# Mutating a nanobody against a Micromonospora anti-sigma factor antagonist

The target is an anti-sigma factor antagonist from Micromonospora: MHTKPGQLLSTSVADLRITLTNIGGHLLRVSVAGEVDFATSDELRAALDAVLADLTGTPVEVDLAEVPFLDSSGVHALLDAYAGAADRDCRLVVANAQPVVRRVLEITGVLALLGLAPAGR

The starting nanobody, numbered sequentially along its chain: QVQLVESGGGLVQAGGSLRLSCAASGSGFKILNMGWYRQAPGKQREVVATSRTNGSTNYADSVKGRFTISRDNDKNTVDLQMNNLKPEDTADYYCRALIRLQGYRFDAYWGQGTQVTVSS

Modelled complex:
């Protein structure tokens, strides 16, 4: 048996990092780092579900600043989280999307749903 | 610390079946997501199947209808039943878990891997 070379993956499809920051007790920020695709989207869904299950009305912000890529799997993960937040009367917003990711969220209509109450309201 | 231990790999003829198991050991954590990934020689690691705590599952197209992921929350295990195996399923299979530690910290862990070889 030859030893495996270890986990030296420069762009591992399963290298998503998720960090929680409580902002003054009035906002919970969920910071996501890495690519959100078919290989990682279930981890994002699982993390957001866990966060929402513990909430007692605190708004949640999904910070996408460190997400260089997000595809349809990522869109579905965010939509599922939005539905979960709505069921709990909690606000869920996205922030800091990089240009490529923002375009995906705009084209799919996700920004109209996942942002704060739409600006026209 | 949390450790993931895979078992069940081996050599099997094409058309055969194997059942992989992954057990998470340790305490003070809740498993949010567990899954199986594989890496064939010379290829990048790919997702095979995942299972979230709520029972939702997701499968790569290449294994749908042939592989079934299941988990036992009491034992902190996730199994992969692999049926109708093909030579292209030959790979190292790795377990990965996203866990929640106290203080709302998320971490992910990999197992050491188990080799599956499918001969024609």
């Amino acid at each position: 048996m030859h030893t495996k070379p270890g986990q030296l993956l420069s762009t591992s499809v399963a290298d998503l990092r998720i960090t929680l920051t409580n902002i003054g007790g009035h906002l919970l920020r969920v910071s996501v780092a890495g690519e959100v695709d078919f290989a990682t989207s279930d981890e994002l869904r699982a993390a957001l579900d866990a966060v929402l299950a513990d909430l007692t009305g605190t708004p949640v912000e999904v910070d996408l600043a460190e997400v260089p890529f997000l595809d349809s799997s990522g869109v579905h993960a965010l939509l599922d989280a939005y539905a979960g937040a709505a069921d709990r009367d909690c606000r869920l917003v996205v922030a800091n999307a990089q240009p490529v990711v923002r375009r995906v969220l705009e084209i799919t209509g996700v920004l109209a749903l996942l942002g704060l109450a739409p600006a026209g309201r | 610390q949390v450790q993931l231990v895979e078992s069940g790999g081996g050599l099997v003829q094409a058309g055969g079946s194997l059942r992989l198991s992954c057990a998470a050991s340790g305490s003070g954590f809740k498993i949010l997501n567990m899954g199986w990934y594989r890496q064939a020689p010379g290829k990048q690691r790919e997702v095979v199947a995942t299972s979230r705590t709520n029972g939702s599952t997701n499968y790569a197209d290449s294994v749908k209808g042939r592989f079934t992921i299941s988990r036992d929350n009491d034992k902190n295990t996730v199994d992969l039943q692999m049926n109708n195996l093909k030579p292209e399923d030959t790979a190292d299979y790795y377990c990965r878990a996203l866990i929640r530690l106290q203080g709302y910290r998320f971490d992910a862990y990999w197992g050491q891997g188990t080799q599956v070889t499918v001969s024609s």

All structures and outcomes here are computed predictions, not measurements, and real binding may differ.

## 1. Arg96His + Tyr104Arg

Both mutations lie in the binder's CDR3 loop. Arg96 forms a salt bridge with target Glu43 and a hydrogen bond to the backbone of target Ala14, while Tyr104 rests against target Leu20. The thing to know about this pair is that it is predicted to weaken the interaction greatly.

No reliable bound arrangement emerges. Histidine is shorter than arginine and usually neutral, so it probably cannot replace those bonds, though either mutation could be responsible. The starting design remains the baseline.

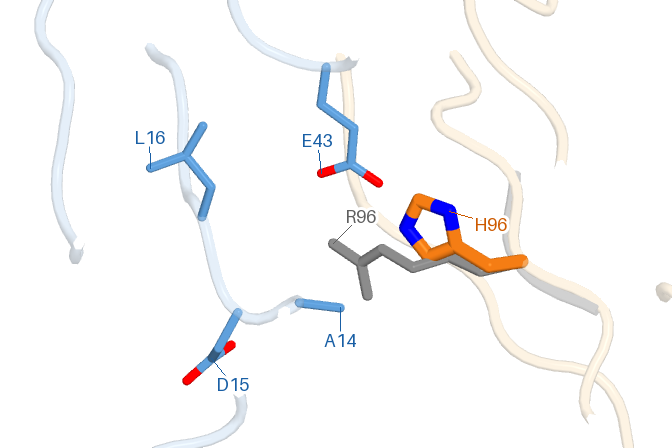
Arg96His, overlaid on the baseline pose near target Ala14 and Glu43, with the old side chain gray, the new one orange and target residues blue. Each close-up shows one of several predicted models, with close polar atoms joined by dashes; the text goes by what most predictions agree on, which may be fewer bonds.

## 2. Thr50Arg + Arg52Glu + Phe106Gln

In CDR2, Thr50 hydrogen-bonds to target Asp42, and Arg52 forms salt bridges with target Asp42 and Asp49. In CDR3, Phe106 nestles among target Ile18, Leu20, Ala47 and Val51. With these mutations applied, binding is presumably much reduced.

The variant cannot be placed with confidence. Glutamate would face two acids, and glutamine would bring a polar group into a hydrophobic patch. Both are plausible costs, but the three effects cannot be separated.

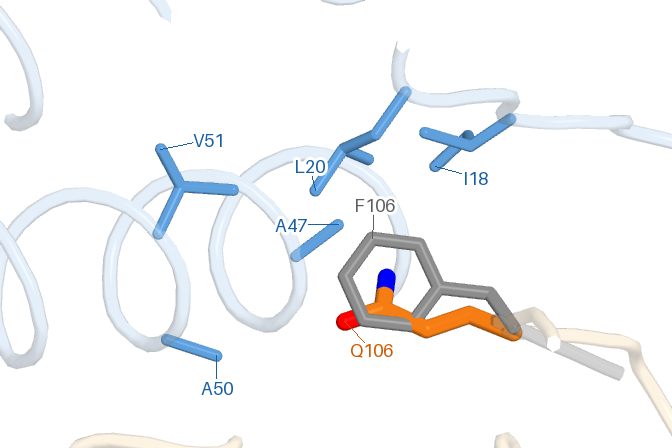
Phe106Gln, overlaid on the baseline pose among target Ile18, Leu20, Ala47 and Val51.

## 3. Leu32Gly + Asn33Val + Arg100His

In CDR1, Leu32 leans on target Ala50, and Asn33 grazes target Asp42, Glu43 and Ala46. CDR3's Arg100 forms a salt bridge with target Asp54. This variant's engagement with the target likely fades sharply.

Val33 meets target Glu43 and Ala46, but Gly32 and His100 make only glancing contacts. The binder shifts, gaining some contacts while losing the Arg52 bridge to target Asp42 and the Arg96 bond to target Ala14. Removing two supports along the target helix may cause this shift.

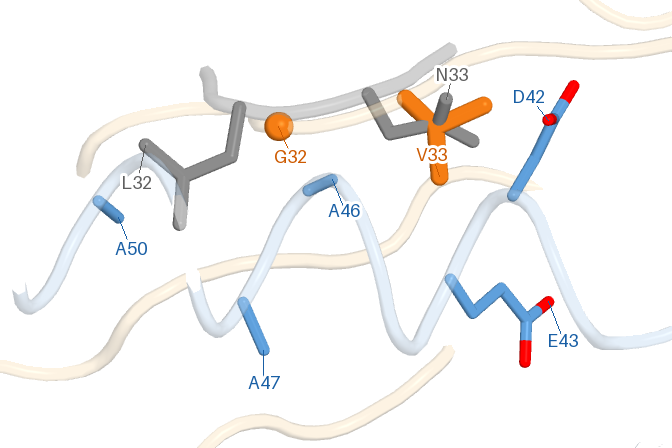
Asn33Val and Leu32Gly beside target Asp42, Glu43, Ala46 and Ala50.

## 4. Leu98Pro

Leu98, in CDR3, lies against target Glu43. The thing to know about Leu98Pro is that it is expected to weaken the interaction severely.

The prediction settles on no dependable complex. Proline restricts the backbone and lacks an amide hydrogen, so it may distort the stretch that positions binder Arg96.

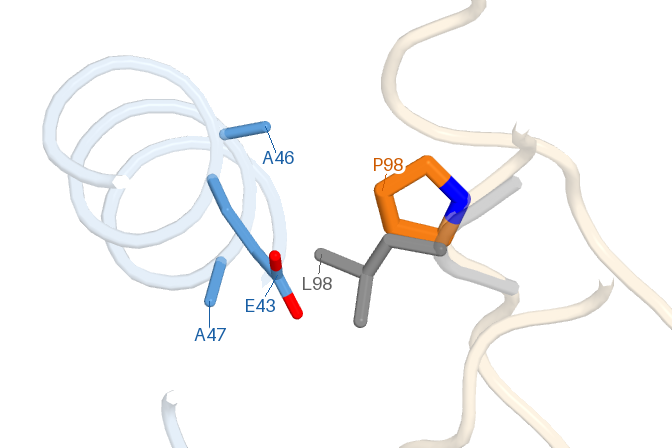
Leu98Pro near target Glu43, Ala46 and Ala47.

## 5. Leu98His + Arg100Lys

Binder Leu98 touches target Glu43, and binder Arg100 pairs with target Asp54. With both replaced, binding is presumably far poorer.

The binder's position becomes uncertain. Lysine preserves the positive charge, which casts some suspicion on the fit of histidine's rigid ring, but neither mutation is tested alone.

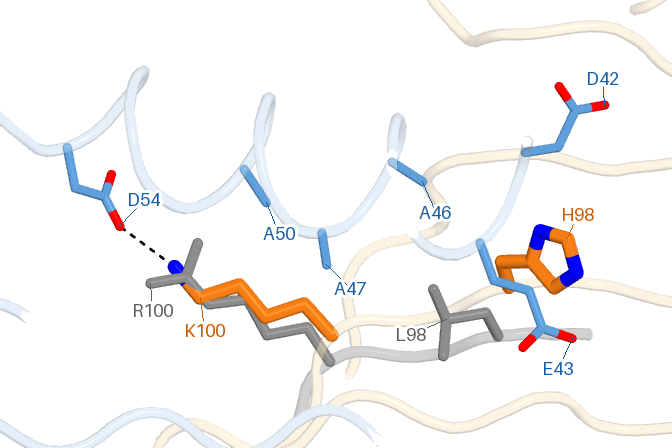
Leu98His and Arg100Lys with target Glu43, Ala46, Ala50 and Asp54.

## 6. Ala108Pro

Ala108, near the end of CDR3, has no consistent contact with the target. The Ala108Pro variant's engagement likely intensifies, and it becomes the baseline.

Pro108 sits against target Asp15. In the binder's framework, Tyr37 reaches target Val13 and Arg45 gains a backbone hydrogen bond with target Ser12, although Trp110 leaves target Ala14. Proline probably adds contact surface while holding CDR3 in a shape that suits this target loop.

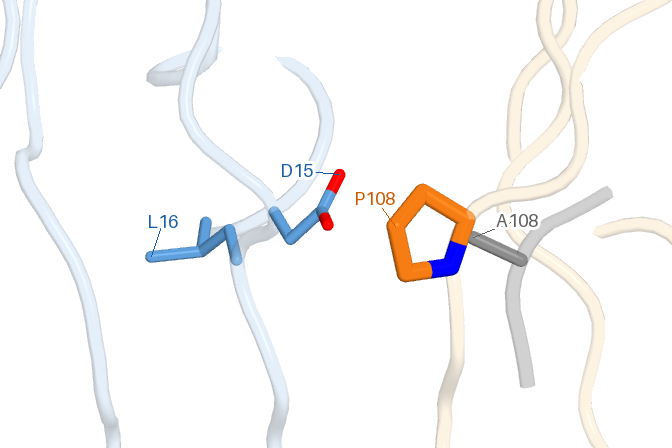
Ala108Pro beside target Asp15 and Leu16.

## 7. Arg105Thr

CDR3's Arg105 sits close to another positive charge, target Arg17. The thing to know about Arg105Thr is that it weakens the predicted interaction.

Thr105 contacts target Thr19, while binder Asn33 loses its contact with target Asp42. Removing a repulsion would ordinarily help, and the contacts do not clearly explain the decline.

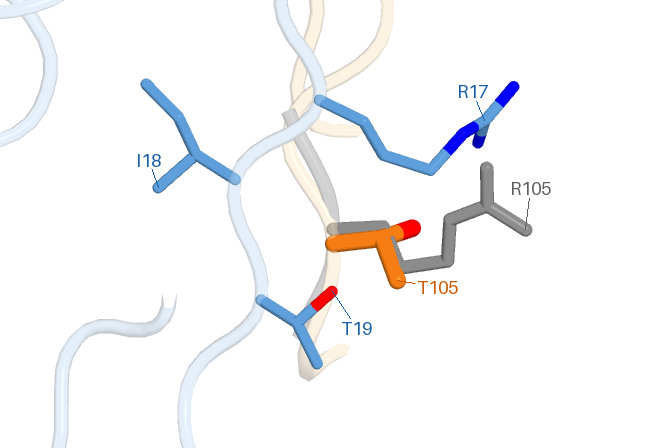
Arg105Thr alongside target Arg17, Ile18 and Thr19.

## 8. Arg100Ile + Phe106Tyr

Binder Arg100 bridges to target Asp54. Binder Phe106 occupies the hydrophobic patch and shares a backbone hydrogen bond with target Ile18. With this pair applied, binding is presumably greatly reduced.

Ile100 makes no lasting contact. Tyr106 keeps the backbone bond but no longer touches target Val51. The loss may reflect the missing salt bridge, a hydroxyl poorly suited to nonpolar surroundings, or both.

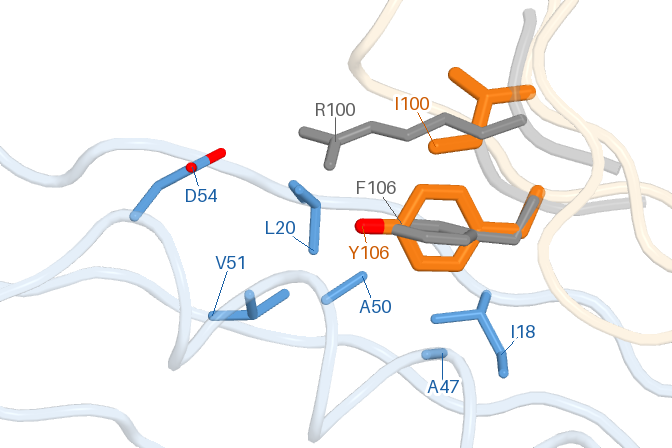
Phe106Tyr and Arg100Ile with target Ile18, Leu20, Val51 and Asp54.

## 9. Arg52Tyr + Arg100Trp + Arg105Gln

Of these binder arginines, Arg52 pairs with target Asp42 and Asp49, Arg100 pairs with target Asp54, and Arg105 lies near target Arg17. The variant's engagement likely falls away steeply.

No trustworthy binding geometry is found. Neutral side chains cannot form salt bridges with the acidic helix, which plausibly contributes, although no single mutation can be blamed.

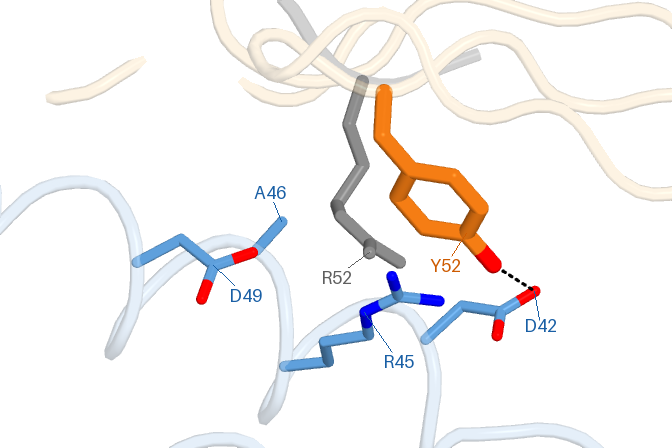
Arg52Tyr facing target Asp42, Arg45, Ala46 and Asp49.

## 10. Tyr59Ile + Arg105Tyr

CDR2's Tyr59 only brushes target Phe38, and binder Arg105 neighbors target Arg17. The thing to know about these mutations is that together they greatly weaken the modelled interaction.

Ile59 keeps its faint contact, and Tyr105 rests on target Thr19. Binder Asn33 and Arg45 lose touch with target Asp42 and Thr11, respectively. These modest changes leave so large a drop mostly unexplained.

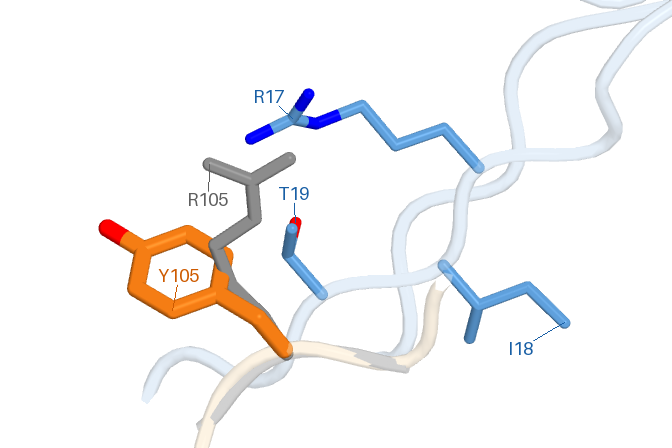
Arg105Tyr alongside target Arg17, Ile18 and Thr19.

## 11. Gln102Pro + Tyr104Gly

In CDR3, Gln102 has no regular target partner, while Tyr104 hydrogen-bonds to target Leu20, backbone to backbone. With both mutations applied, binding is presumably reduced.

Pro102 finds no partner either, and Gly104 keeps the bond, but binder Phe106 loses contact with target Leu20. Both new residues alter backbone preferences, so they may reshape the loop enough to loosen its packing.

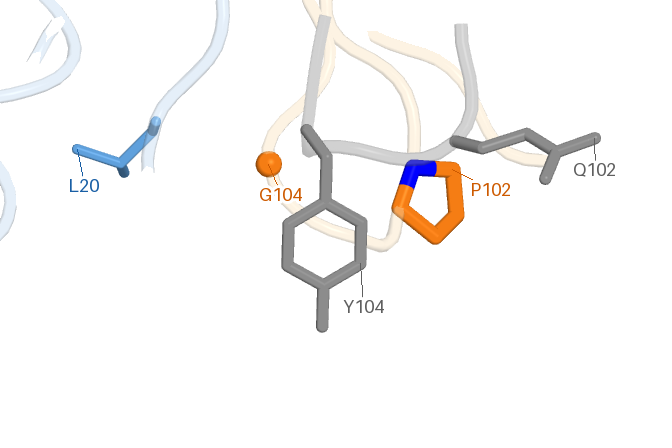
Tyr104Gly and Gln102Pro with target Leu20.

## 12. Arg96Lys + Leu98Thr

Binder Arg96 links target Ala14 and Glu43, and binder Leu98 also touches that glutamate. This variant's engagement likely fades drastically.

The complex cannot be predicted reliably. Lysine retains the charge but lacks arginine's broad, branched tip, which may be needed to hold two partners at once. The shorter Thr98 could also contribute.

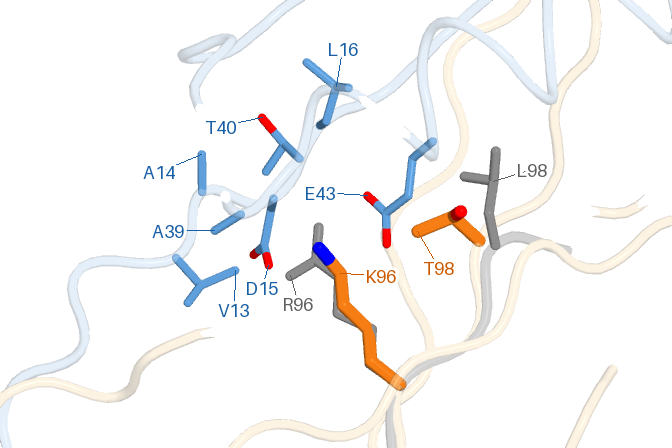
Arg96Lys and Leu98Thr, overlaid on the baseline pose near target Ala14, Asp15 and Glu43.

## 13. Leu98Gln + Arg105Thr + Asp107Tyr

Within CDR3, Leu98 contacts target Glu43, Arg105 lies near target Arg17, and Asp107 skims that same arginine. The thing to know about this combination is that it is predicted to strengthen the interaction. All three mutations join Pro108 in the baseline.

Gln98 stays against target Glu43 and adds a hydrogen bond to its backbone. Tyr107 lies along target Arg17, while Thr105 makes only light contact. These gains may outweigh the packing lost at target Asp42 and Ala50. Arg105Thr alone is unfavorable, so its companions probably compensate for it or change its effect.

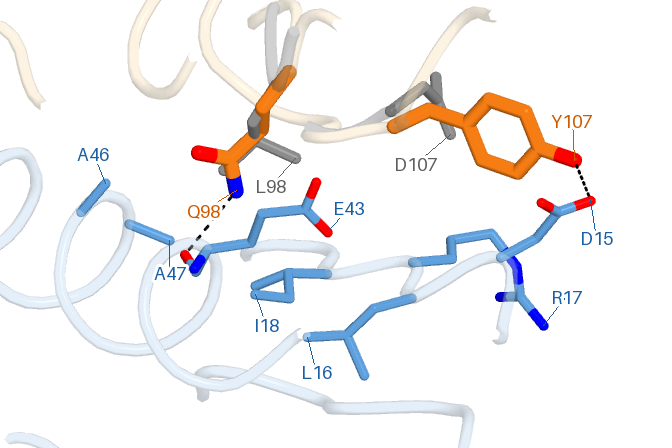
Leu98Gln and Asp107Tyr with target Asp15, Arg17 and Glu43.

## 14. Ile31Pro + Asn33Ala

In CDR1, Ile31 makes no sustained target contact, and Asn33 presses against target Asp42 and Glu43. With this pair applied, binding is presumably enhanced, and both mutations enter the baseline.

Pro31 still lacks a partner, and Ala33 keeps only the Glu43 contact. Binder Thr50 and Arg52 regain their packing against target Asp42, and binder Asn58 adds a hydrogen bond to it. Alanine may make room for CDR2, or proline may steady CDR1.

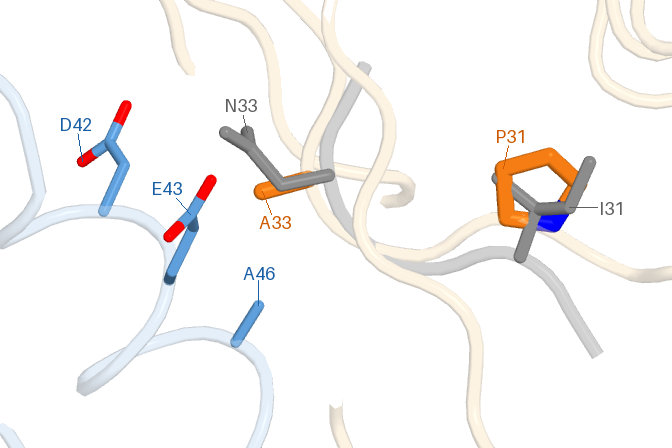
Asn33Ala and Ile31Pro with target Asp42, Glu43 and Ala46.

## 15. Pro108Gly

Binder Pro108 rests on target Asp15. The Pro108Gly variant's engagement likely fades.

Gly108 scarcely reaches target Leu16. Binder Tyr107 loses its hold on target Asp15, and binder Arg45 loses its bond to target Ser12, although some packing returns at target Ala14. Proline outperforms both alanine and glycine here, suggesting that its rigidity organizes neighboring contacts.

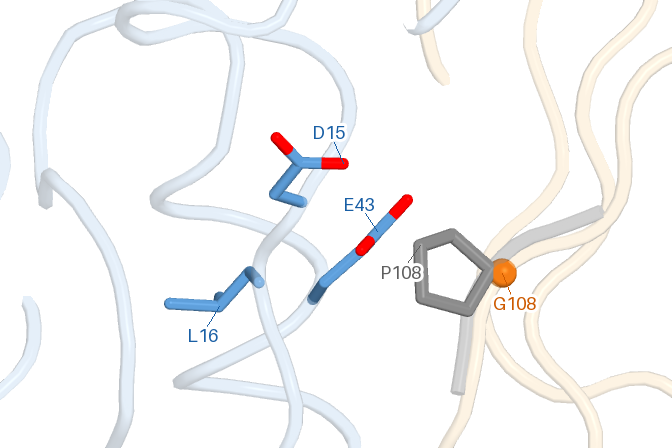
Pro108Gly near target Asp15, Leu16 and Glu43.

## 16. Asn54Asp + Tyr107Glu

CDR2's Asn54 lightly touches target Asp49. Binder Tyr107 hydrogen-bonds to target Asp15 and lies against target Arg17. The thing to know about this pair is that it leaves the predicted interaction about the same, so the baseline stands.

Glu107 forms a salt bridge with target Arg17. However, Asp54 puts a negative charge beside target Asp49, which loses its bridge to binder Arg52. The gain and the cost may cancel.

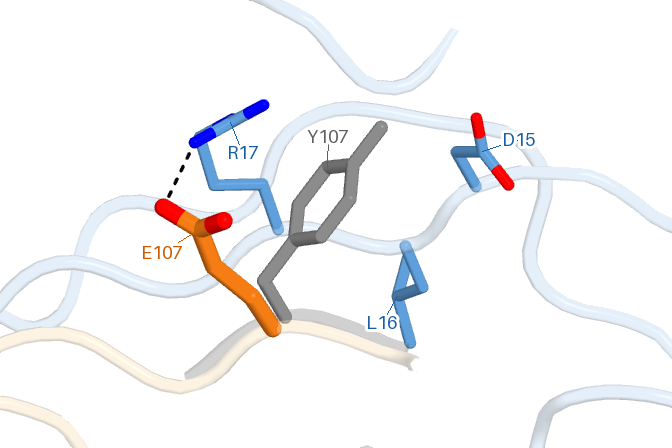
Tyr107Glu beside target Asp15, Leu16 and Arg17.

## 17. Tyr107Ser

Binder Tyr107 contacts target Asp15 and Arg17, with a hydrogen bond to the former. With Tyr107Ser applied, binding is presumably maintained, and the baseline keeps tyrosine.

Ser107 merely grazes target Leu16 and Arg17, so tyrosine's contacts appear dispensable. The gain in variant 13 may therefore owe more to Gln98, or to removing Asp107, than to the aromatic ring.

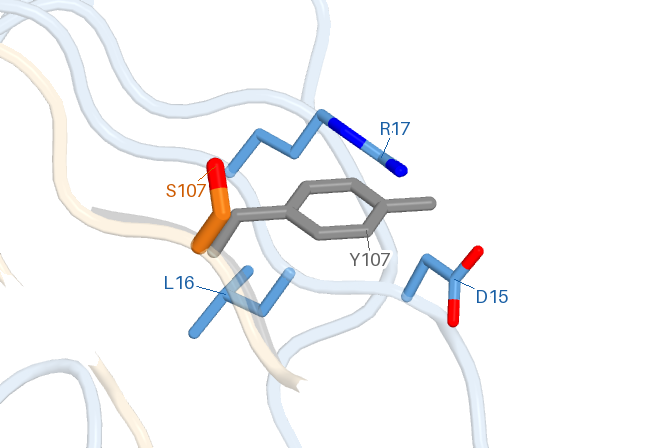
Tyr107Ser beside target Asp15, Leu16 and Arg17.

## The resulting design and what the target wants

The best design is variant 14, which carries Ile31Pro + Asn33Ala + Leu98Gln + Arg105Thr + Asp107Tyr + Ala108Pro. It is predicted to bind far better than the start, with a confidently modelled interface.

Its sequence: QVQLVESGGGLVQAGGSLRLSCAASGSGFKPLAMGWYRQAPGKQREVVATSRTNGSTNYADSVKGRFTISRDNDKNTVDLQMNNLKPEDTADYYCRAQIRLQGYTFYPYWGQGTQVTVSS

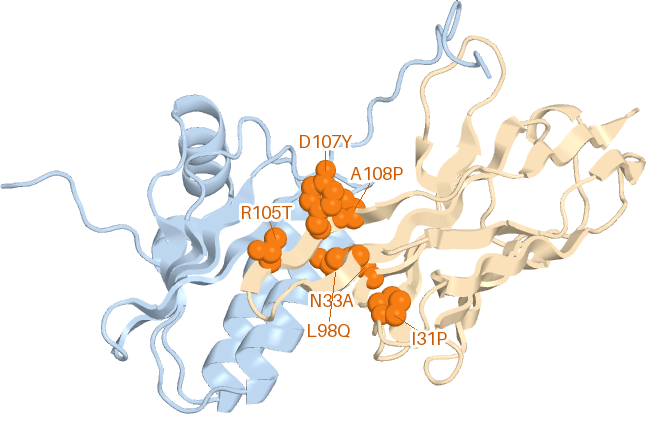
The whole final complex, with the target pale blue, the binder pale orange and side chains that differ from the start as orange spheres.

The predictions favor positive charges and hydrogen-bond donors facing the target's acidic helix. Binder Arg52 pairs with target Asp42 and Asp49, supported at Asp42 by binder Thr50 and Asn58. Binder Arg96 ties target Glu43 to the loop at Ala14 and Asp15. Nearby, the binder's polar Gln98, small Ala33 and rigid Pro31 are favored, though only tested in combinations.

The target's hydrophobic patch appears to suit the nonpolar ring of binder Phe106, while the backbones of binder residues 104 and 106 pair with the target strand at Leu20 and Ile18. Framework residues Tyr37, Arg45 and Val47 cover the target's loops. Proline at binder position 108 has the clearest individual support, whereas position 107 tolerates quite different side chains.

The predictions argue against proline at binder position 98, glycine at 108, and Arg105Thr on its own. Every variant replacing binder Arg52, Arg96, Arg100 or Phe106 also fares far worse, always with other mutations present, so keeping these residues is the cautious choice.